Client: The target is the Por secretion system C-terminal sorting domain from Kaistella antarctica: MLSNGSSIKSNLIIYRDGNDFVLKSNSKIITGLEVYDASGRLLIQLKPNQKETRIDASAFVNGTYVLRIDQEGTLVTKKIIK

The starting design is a 67-residue minibinder: DFLSFFPFKTSDPLGRRFYLRIREVLRELRREVRENGPDSREARRLIRLLRRLQSILENFDEDVVVQ

Predicted starting complex, target first:
Amino acid sequence: MLSNGSSIKSNLIIYRDGNDFVLKSNSKIITGLEVYDASGRLLIQLKPNQKETRIDASAFVNGTYVLRIDQEGTLVTKKIIK
Amino acid sequence: DFLSFFPFKTSDPLGRRFYLRIREVLRELRREVRENGPDSREARRLIRLLRRLQSILENFDEDVVVQ
Repeated sequence: MLSNGSSIKSNLIIYRDGNDFVLKSNSKIITGLEVYDASGRLLIQLKPNQKETRIDASAFVNGTYVLRIDQEGTLVTKKIIK
Repeated sequence: DFLSFFPFKTSDPLGRRFYLRIREVLRELRREVRENGPDSREARRLIRLLRRLQSILENFDEDVVVQ
């Protein structure tokens, strides 16, 4: 929970659970979620329409990934490291 | 150069990679428009991708540490 506090654009908790990255929103529904690699190529595109969703990262190589997250029209970008 | 116009940290090479990706997509879009016009399905797809990449740079937040 340490790194996802005070952001005024989102109330998101993101953490790794085994082979998954788990996203939890405290307030708004996650209406869109995209995962890009470090070269800006789209890997995964989902429309979860839930407050919680999971990304299966078992096939991801170690490295940096970028999440584009849409919470009912509020857009935020998060960098994650596997 | 073009990077001097975008507000992101100079120590973050990820921003530079996404900027270069945007330029790559722009080149593809220009080619598609020249060949098939601005209203083709592929041109619309490239425009949507471009908007997503732009929003990534515009809404870049501080790192979220994932274990």

How does it sit?

Consultant: Its second and third helices lie across a target sheet, with binder Leu14, Phe18, Leu53 and Ile56 covering the patch around target Tyr36 and Val66. Its tail pairs backbone to backbone with target Thr77 and Lys79. All structures and binding outcomes here are computed, with no experiment behind them.

Client: What happens with Ile56Ser?

Consultant: Ile56, in the third helix, rests against target Tyr36 and Arg68, and its backbone hydrogen bonds to target Thr77. Predicted binding is greatly reduced, with no reliable placement of the binder. Serine probably leaves too little nonpolar surface to cover the tyrosine ring. The starting design remains the parent, the design each candidate is built from and compared with.

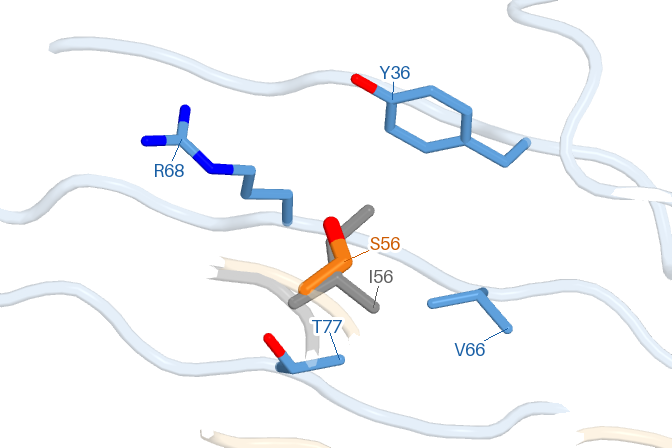
Ile56Ser near target Tyr36, Val66, Arg68 and Thr77, with the old side chain gray, the new one orange and target residues blue. Here and below, any dashes link polar atoms that lie close in one sampled model; the text follows the consensus of the predictions, so the two can differ.

Client: And Gly15Ala with Arg52Lys?

Consultant: Gly15, in the second helix, has no steady target contact. Arg52, in the third, forms a salt bridge with target Glu34 but lies against the like-charged target Arg68. Predicted binding is improved, and both edits enter the parent. Lys52 keeps the bridge without the close positive pairing, while Ala15 stays off the target and may steady its helix. Either could be responsible. Some contacts from binder Asn59, Phe60 and Asp61 are lost.

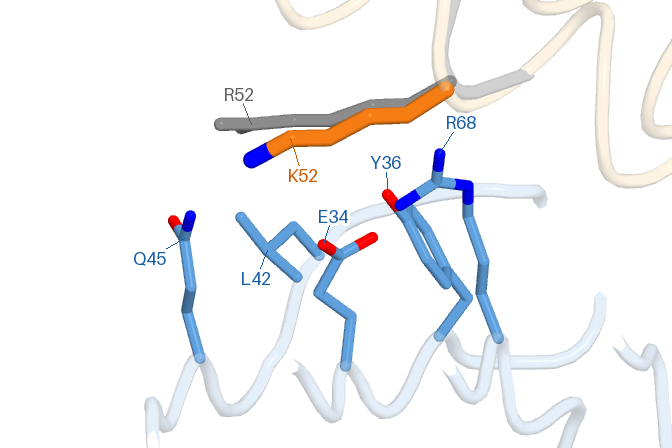
Arg52Lys with target Glu34, Tyr36 and Arg68.

Client: What about Arg17Leu with Lys52Leu?

Consultant: Arg17, in the second helix, only grazes target Ala38 and Ser39, while Lys52 bridges to target Glu34. The pair is predicted to be severely damaging, leaving no dependable bound structure. Leucine offers that glutamate no polar partner, which may matter, though the two edits cannot be separated.

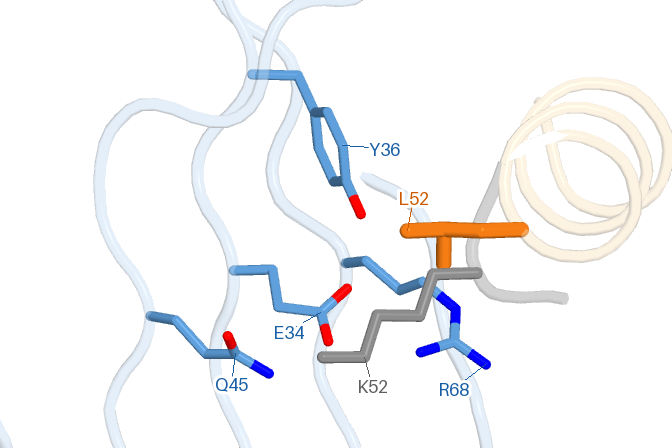
Lys52Leu beside target Glu34, Tyr36 and Arg68.

Client: Suppose we take Arg17Lys and Glu62Gln.

Consultant: Arg17 has that glancing contact, and Glu62, in the tail, leans on target Thr77. Predicted binding is essentially unchanged, so the parent stays. Lys17 skims the same target loop, and Gln62 has no steady partner. The positive charge at 17 is conserved, and the lost tail contact appears to matter little.

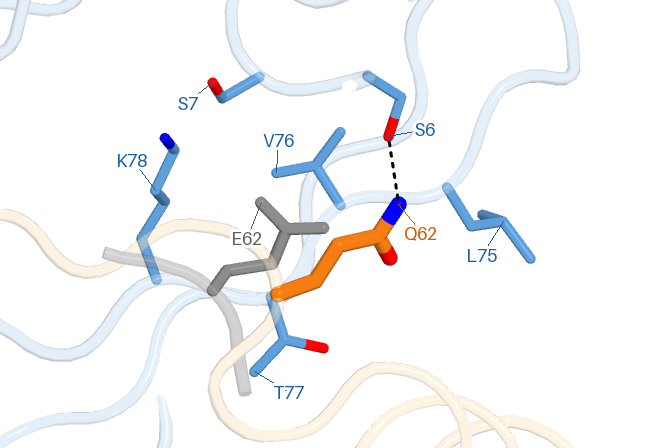
Glu62Gln near target Leu75, Thr77 and Lys78.

Client: How does Lys52Ser fare?

Consultant: Lys52 lies against target Glu34 and Arg68, pairing its charge with the former. The edit is predicted to be advantageous, and this candidate becomes the parent. Ser52 hydrogen bonds to Glu34 and still touches Arg68. A small, neutral hydroxyl can apparently satisfy the glutamate without bringing positive charge near the arginine.

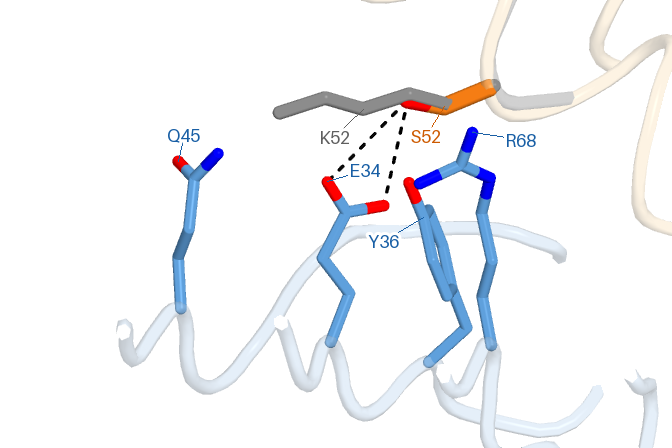
Lys52Ser with target Glu34, Tyr36 and Arg68.

Client: What of Arg17Glu with Phe18Leu?

Consultant: In this parent, Arg17 hydrogen bonds to target Ser39, and its neighbor Phe18 nestles among target Tyr36, Gly40 and Val66. The combination is computed to be strongly unfavorable. Glu17 loses the hydrogen bond, Leu18 only just reaches Gly40, and binder Phe60 leaves target Lys79. Leucine may be too small to replace the ring, but the charge reversal could also contribute.

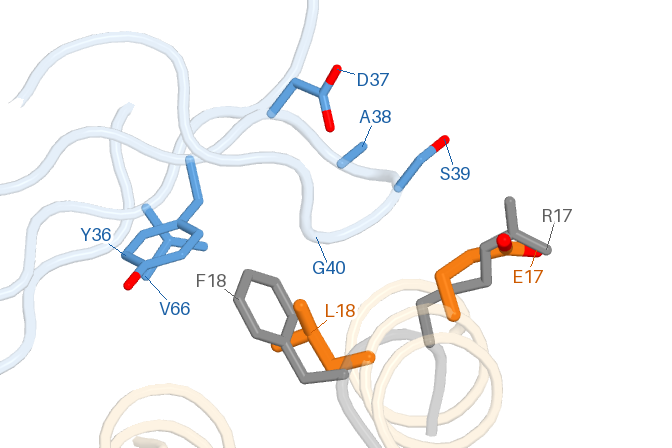
Phe18Leu and Arg17Glu near target Tyr36, Ser39, Gly40 and Val66.

Client: Back in the tail, what does Asp63Arg do?

Consultant: Asp63 sits at the fringe of target Lys78 and Lys79. Predicted binding is reduced, and Arg63 finds no lasting contact. Repulsion from the lysines is plausible, although the contacts alone do not explain the loss.

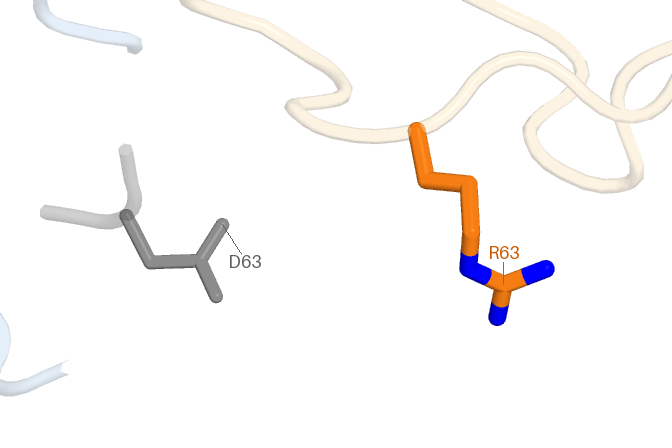
Asp63Arg, with the old binder laid onto the new pose and no target residue close enough to draw.

Client: And Glu24Tyr?

Consultant: Glu24, in the second helix, brushes target Arg41. This edit is computed to be unfavorable. Tyr24 makes no steady contact, and binder Arg21 moves its hydrogen bond from the backbone of target Gly40 to that of Ser39. The glutamate may offer a useful attraction to Arg41 even without close contact.

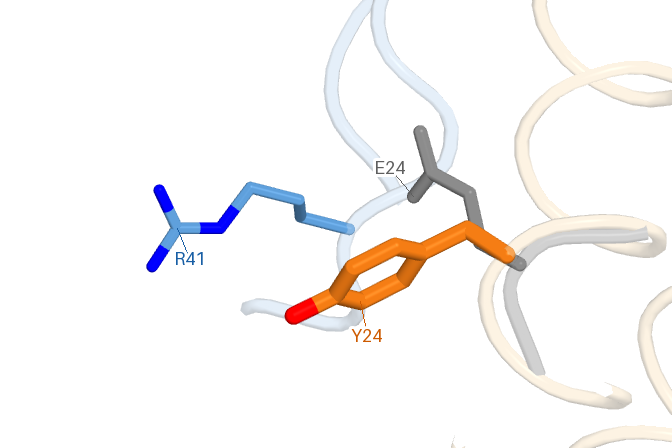
Glu24Tyr beside target Arg41.

Client: What if Glu62Val comes with Asp63Glu?

Consultant: Glu62 now touches target Thr77 and forms a salt bridge with target Lys78, while Asp63 remains peripheral. Predicted binding is sharply reduced. Glu63 takes over the bridge and binder Ser55 settles against target Arg68, but Val62 hardly reaches the target, and binder Ile56 loses its backbone hydrogen bond to Thr77. Moving the charge along the tail may disturb how it lies, so keeping a salt bridge seems insufficient.

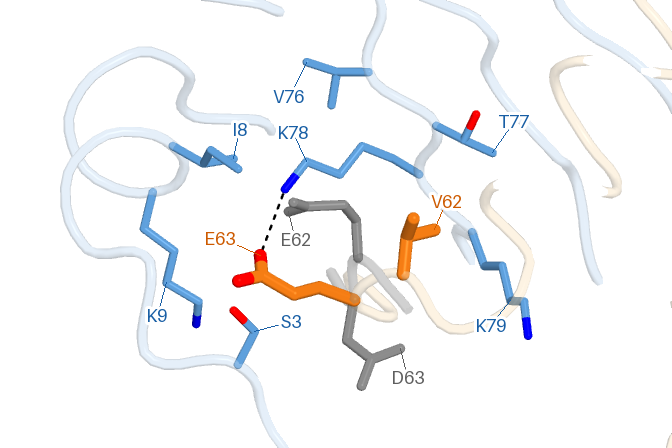
Glu62Val and Asp63Glu near target Thr77, Lys78 and Lys79.

Client: How about Ser52Arg?

Consultant: Ser52 hydrogen bonds to target Glu34 and touches target Arg68. Restoring arginine is predicted to be very damaging. The salt bridge to Glu34 returns, along with the close approach to Arg68. Crowding and repulsion there probably outweigh the bridge, which fits serine also doing better than lysine.

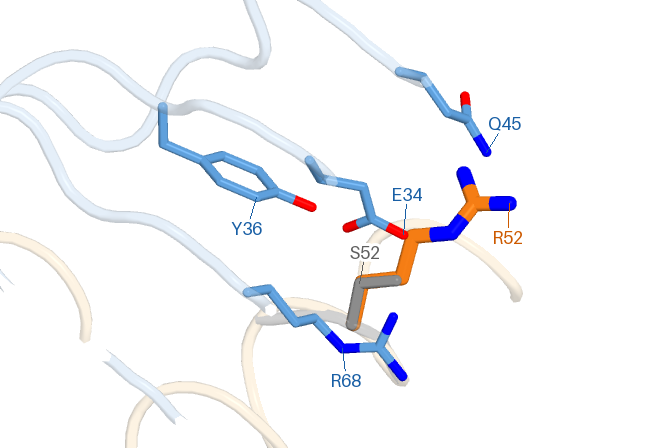
Ser52Arg with target Glu34, Tyr36 and Arg68.

Client: What is predicted for Arg21Leu with Asn59Gly?

Consultant: Arg21, in the second helix, lies over target Gly40 and hydrogen bonds to its backbone, close to the positive target Arg41. Asn59, at the start of the tail, lightly touches target Leu75 and Thr77. The pair is computed to be highly unfavorable, and no trustworthy pose emerges. Leucine may suit that exposed backbone poorly, or glycine may loosen the tail; neither effect is isolated.

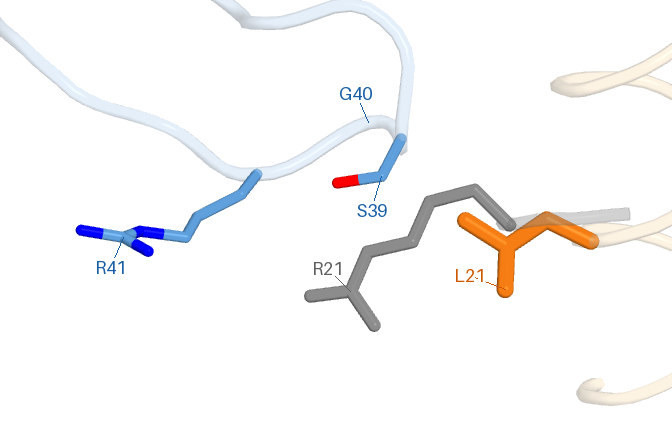
Arg21Leu beside target Ser39, Gly40 and Arg41.

Client: And Phe60Trp?

Consultant: Phe60, in the tail, rests on target Lys79. Predicted binding is improved, and tryptophan is carried into the parent. Trp60 spans target Val66, Thr77 and Lys79, and binder Asp61 regains its salt bridge with target Lys78. The larger ring likely covers more nonpolar surface, including the lysine's hydrocarbon stem, and may help position the tail.

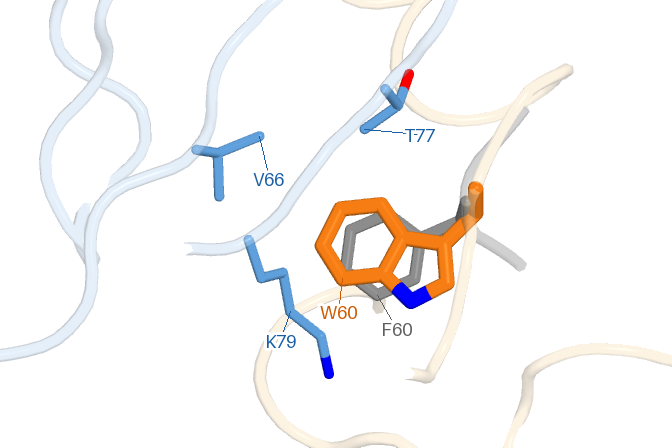
Phe60Trp with target Val66, Thr77 and Lys79.

Client: What follows from Phe18Met with Ser52Ile?

Consultant: Phe18 contacts target Tyr36, Gly40 and Val66, while Ser52 contacts target Glu34 and Arg68. Together the edits are predicted to be heavily damaging. Met18 shifts to target Ala38, and Ile52 to Tyr36. Binder Arg21 slips from Gly40 to target Ser39, and new contacts from binder Asp12 and Ile56 do not compensate. Losing the ring, the hydroxyl or both may unseat the helices.

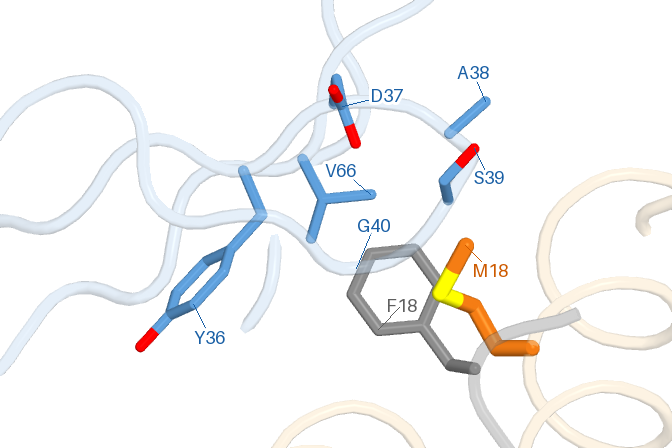
Phe18Met near target Tyr36, Ala38, Gly40 and Val66.

Client: What about Asp63Gly?

Consultant: Asp63 has only a faint contact with target Lys79. The edit is predicted to be tolerated, with no clear gain, so the parent stays. Gly63 is just as marginal. The aspartate seems dispensable, suggesting that the earlier loss came from adding arginine more than from removing the acid.

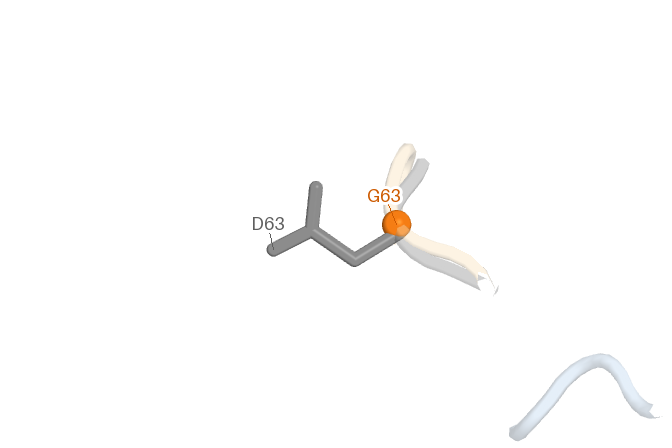
Asp63Gly, with no target residue near enough to be drawn.

Client: And Leu53Ala?

Consultant: Leu53, in the third helix, presses against target Tyr36. Predicted binding is reduced by a wide margin. Ala53 no longer holds that contact, and binder Arg21 stops lying against target Gly40, although binder Val64 gains target Ile80. A methyl group probably leaves a gap beside the tyrosine.

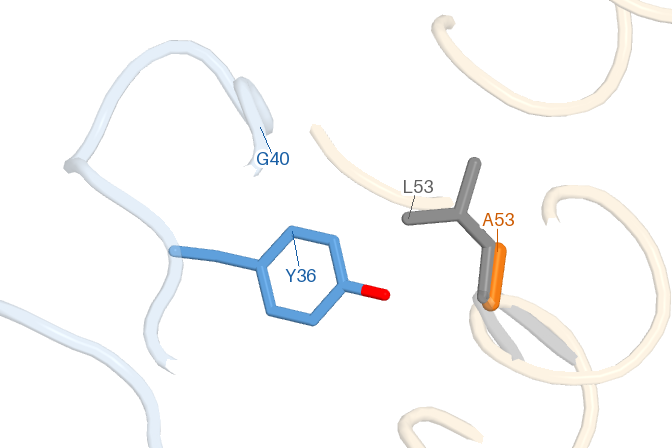
Leu53Ala near target Tyr36 and Gly40.

Client: How do Leu14Met and Ile56Arg do together?

Consultant: Leu14, in the second helix, fits among target Ala38, Val66 and Lys79, and Ile56 covers target Tyr36 and Arg68. This candidate is computed to be very unfavorable, with no well-defined bound arrangement. Arginine would put positive charge beside Arg68 where a nonpolar group sat. That reading agrees with the Ile56Ser result, though methionine may share the blame.

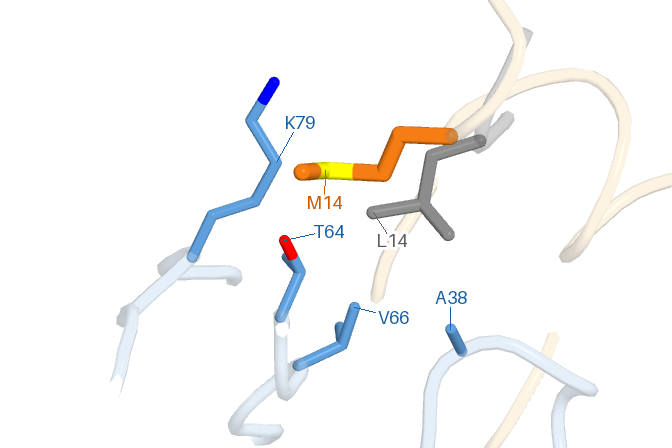
Leu14Met near target Ala38, Thr64, Val66 and Lys79, with the variant laid onto the earlier design's pose.

Client: What does Arg21Gln do?

Consultant: Arg21 lies on target Gly40 and hydrogen bonds to its backbone, near target Arg41. Predicted binding is about unchanged, and the parent is kept. Gln21 still covers Gly40 but loses both the hydrogen bond and the like-charge pairing, effects that may offset each other.

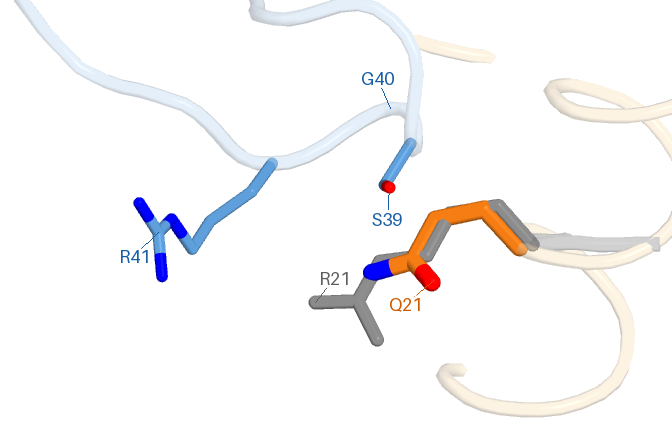
Arg21Gln beside target Ser39, Gly40 and Arg41.

Client: Which design is best overall?

Consultant: The one carrying Gly15Ala, Arg52Ser and Phe60Trp. Its predicted binding is greatly improved over the start, and its interface is modelled with confidence: DFLSFFPFKTSDPLARRFYLRIREVLRELRREVRENGPDSREARRLIRLLRSLQSILENWDEDVVVQ

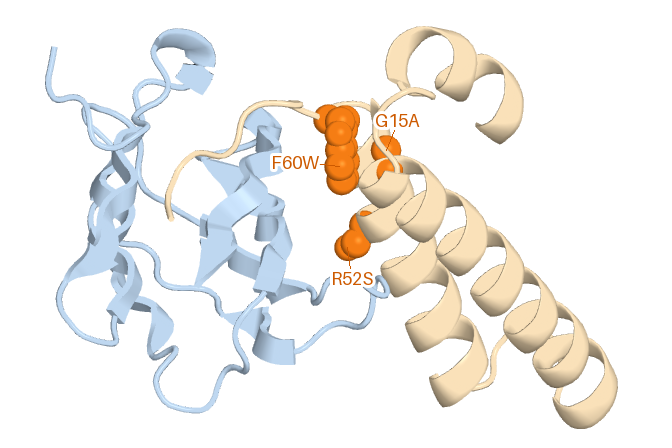
The final complex, with the target pale blue, the binder pale orange and side chains that differ from the start as orange spheres.

Client: So what does this target want from a binder?

Consultant: The predictions favor substantial nonpolar side chains around target Tyr36 and Val66. Binder Leu53 and Ile56 have the clearest support, since a lone edit to a smaller residue at either is very costly. Phe18 and Leu14 cover the same patch and look worth keeping, though they change only alongside other edits.

At binder position 52, facing target Glu34 and Arg68, the predictions favor small, neutral, hydrogen-bonding serine. At 60 they favor a broad aromatic ring reaching target Val66, Thr77 and Lys79. In the final model, binder Asp12 and Asp61 pair with the target's Lys79 and Lys78 respectively, while binder Val65 and Val66 make backbone hydrogen bonds along that same strand.

There is some freedom at the edges, where binder position 21 accepts glutamine and 63 accepts glycine, though 24 prefers glutamate to tyrosine. The predictions argue against shrinking the nonpolar core or placing arginine near the target's Arg68, Lys78 and Lys79.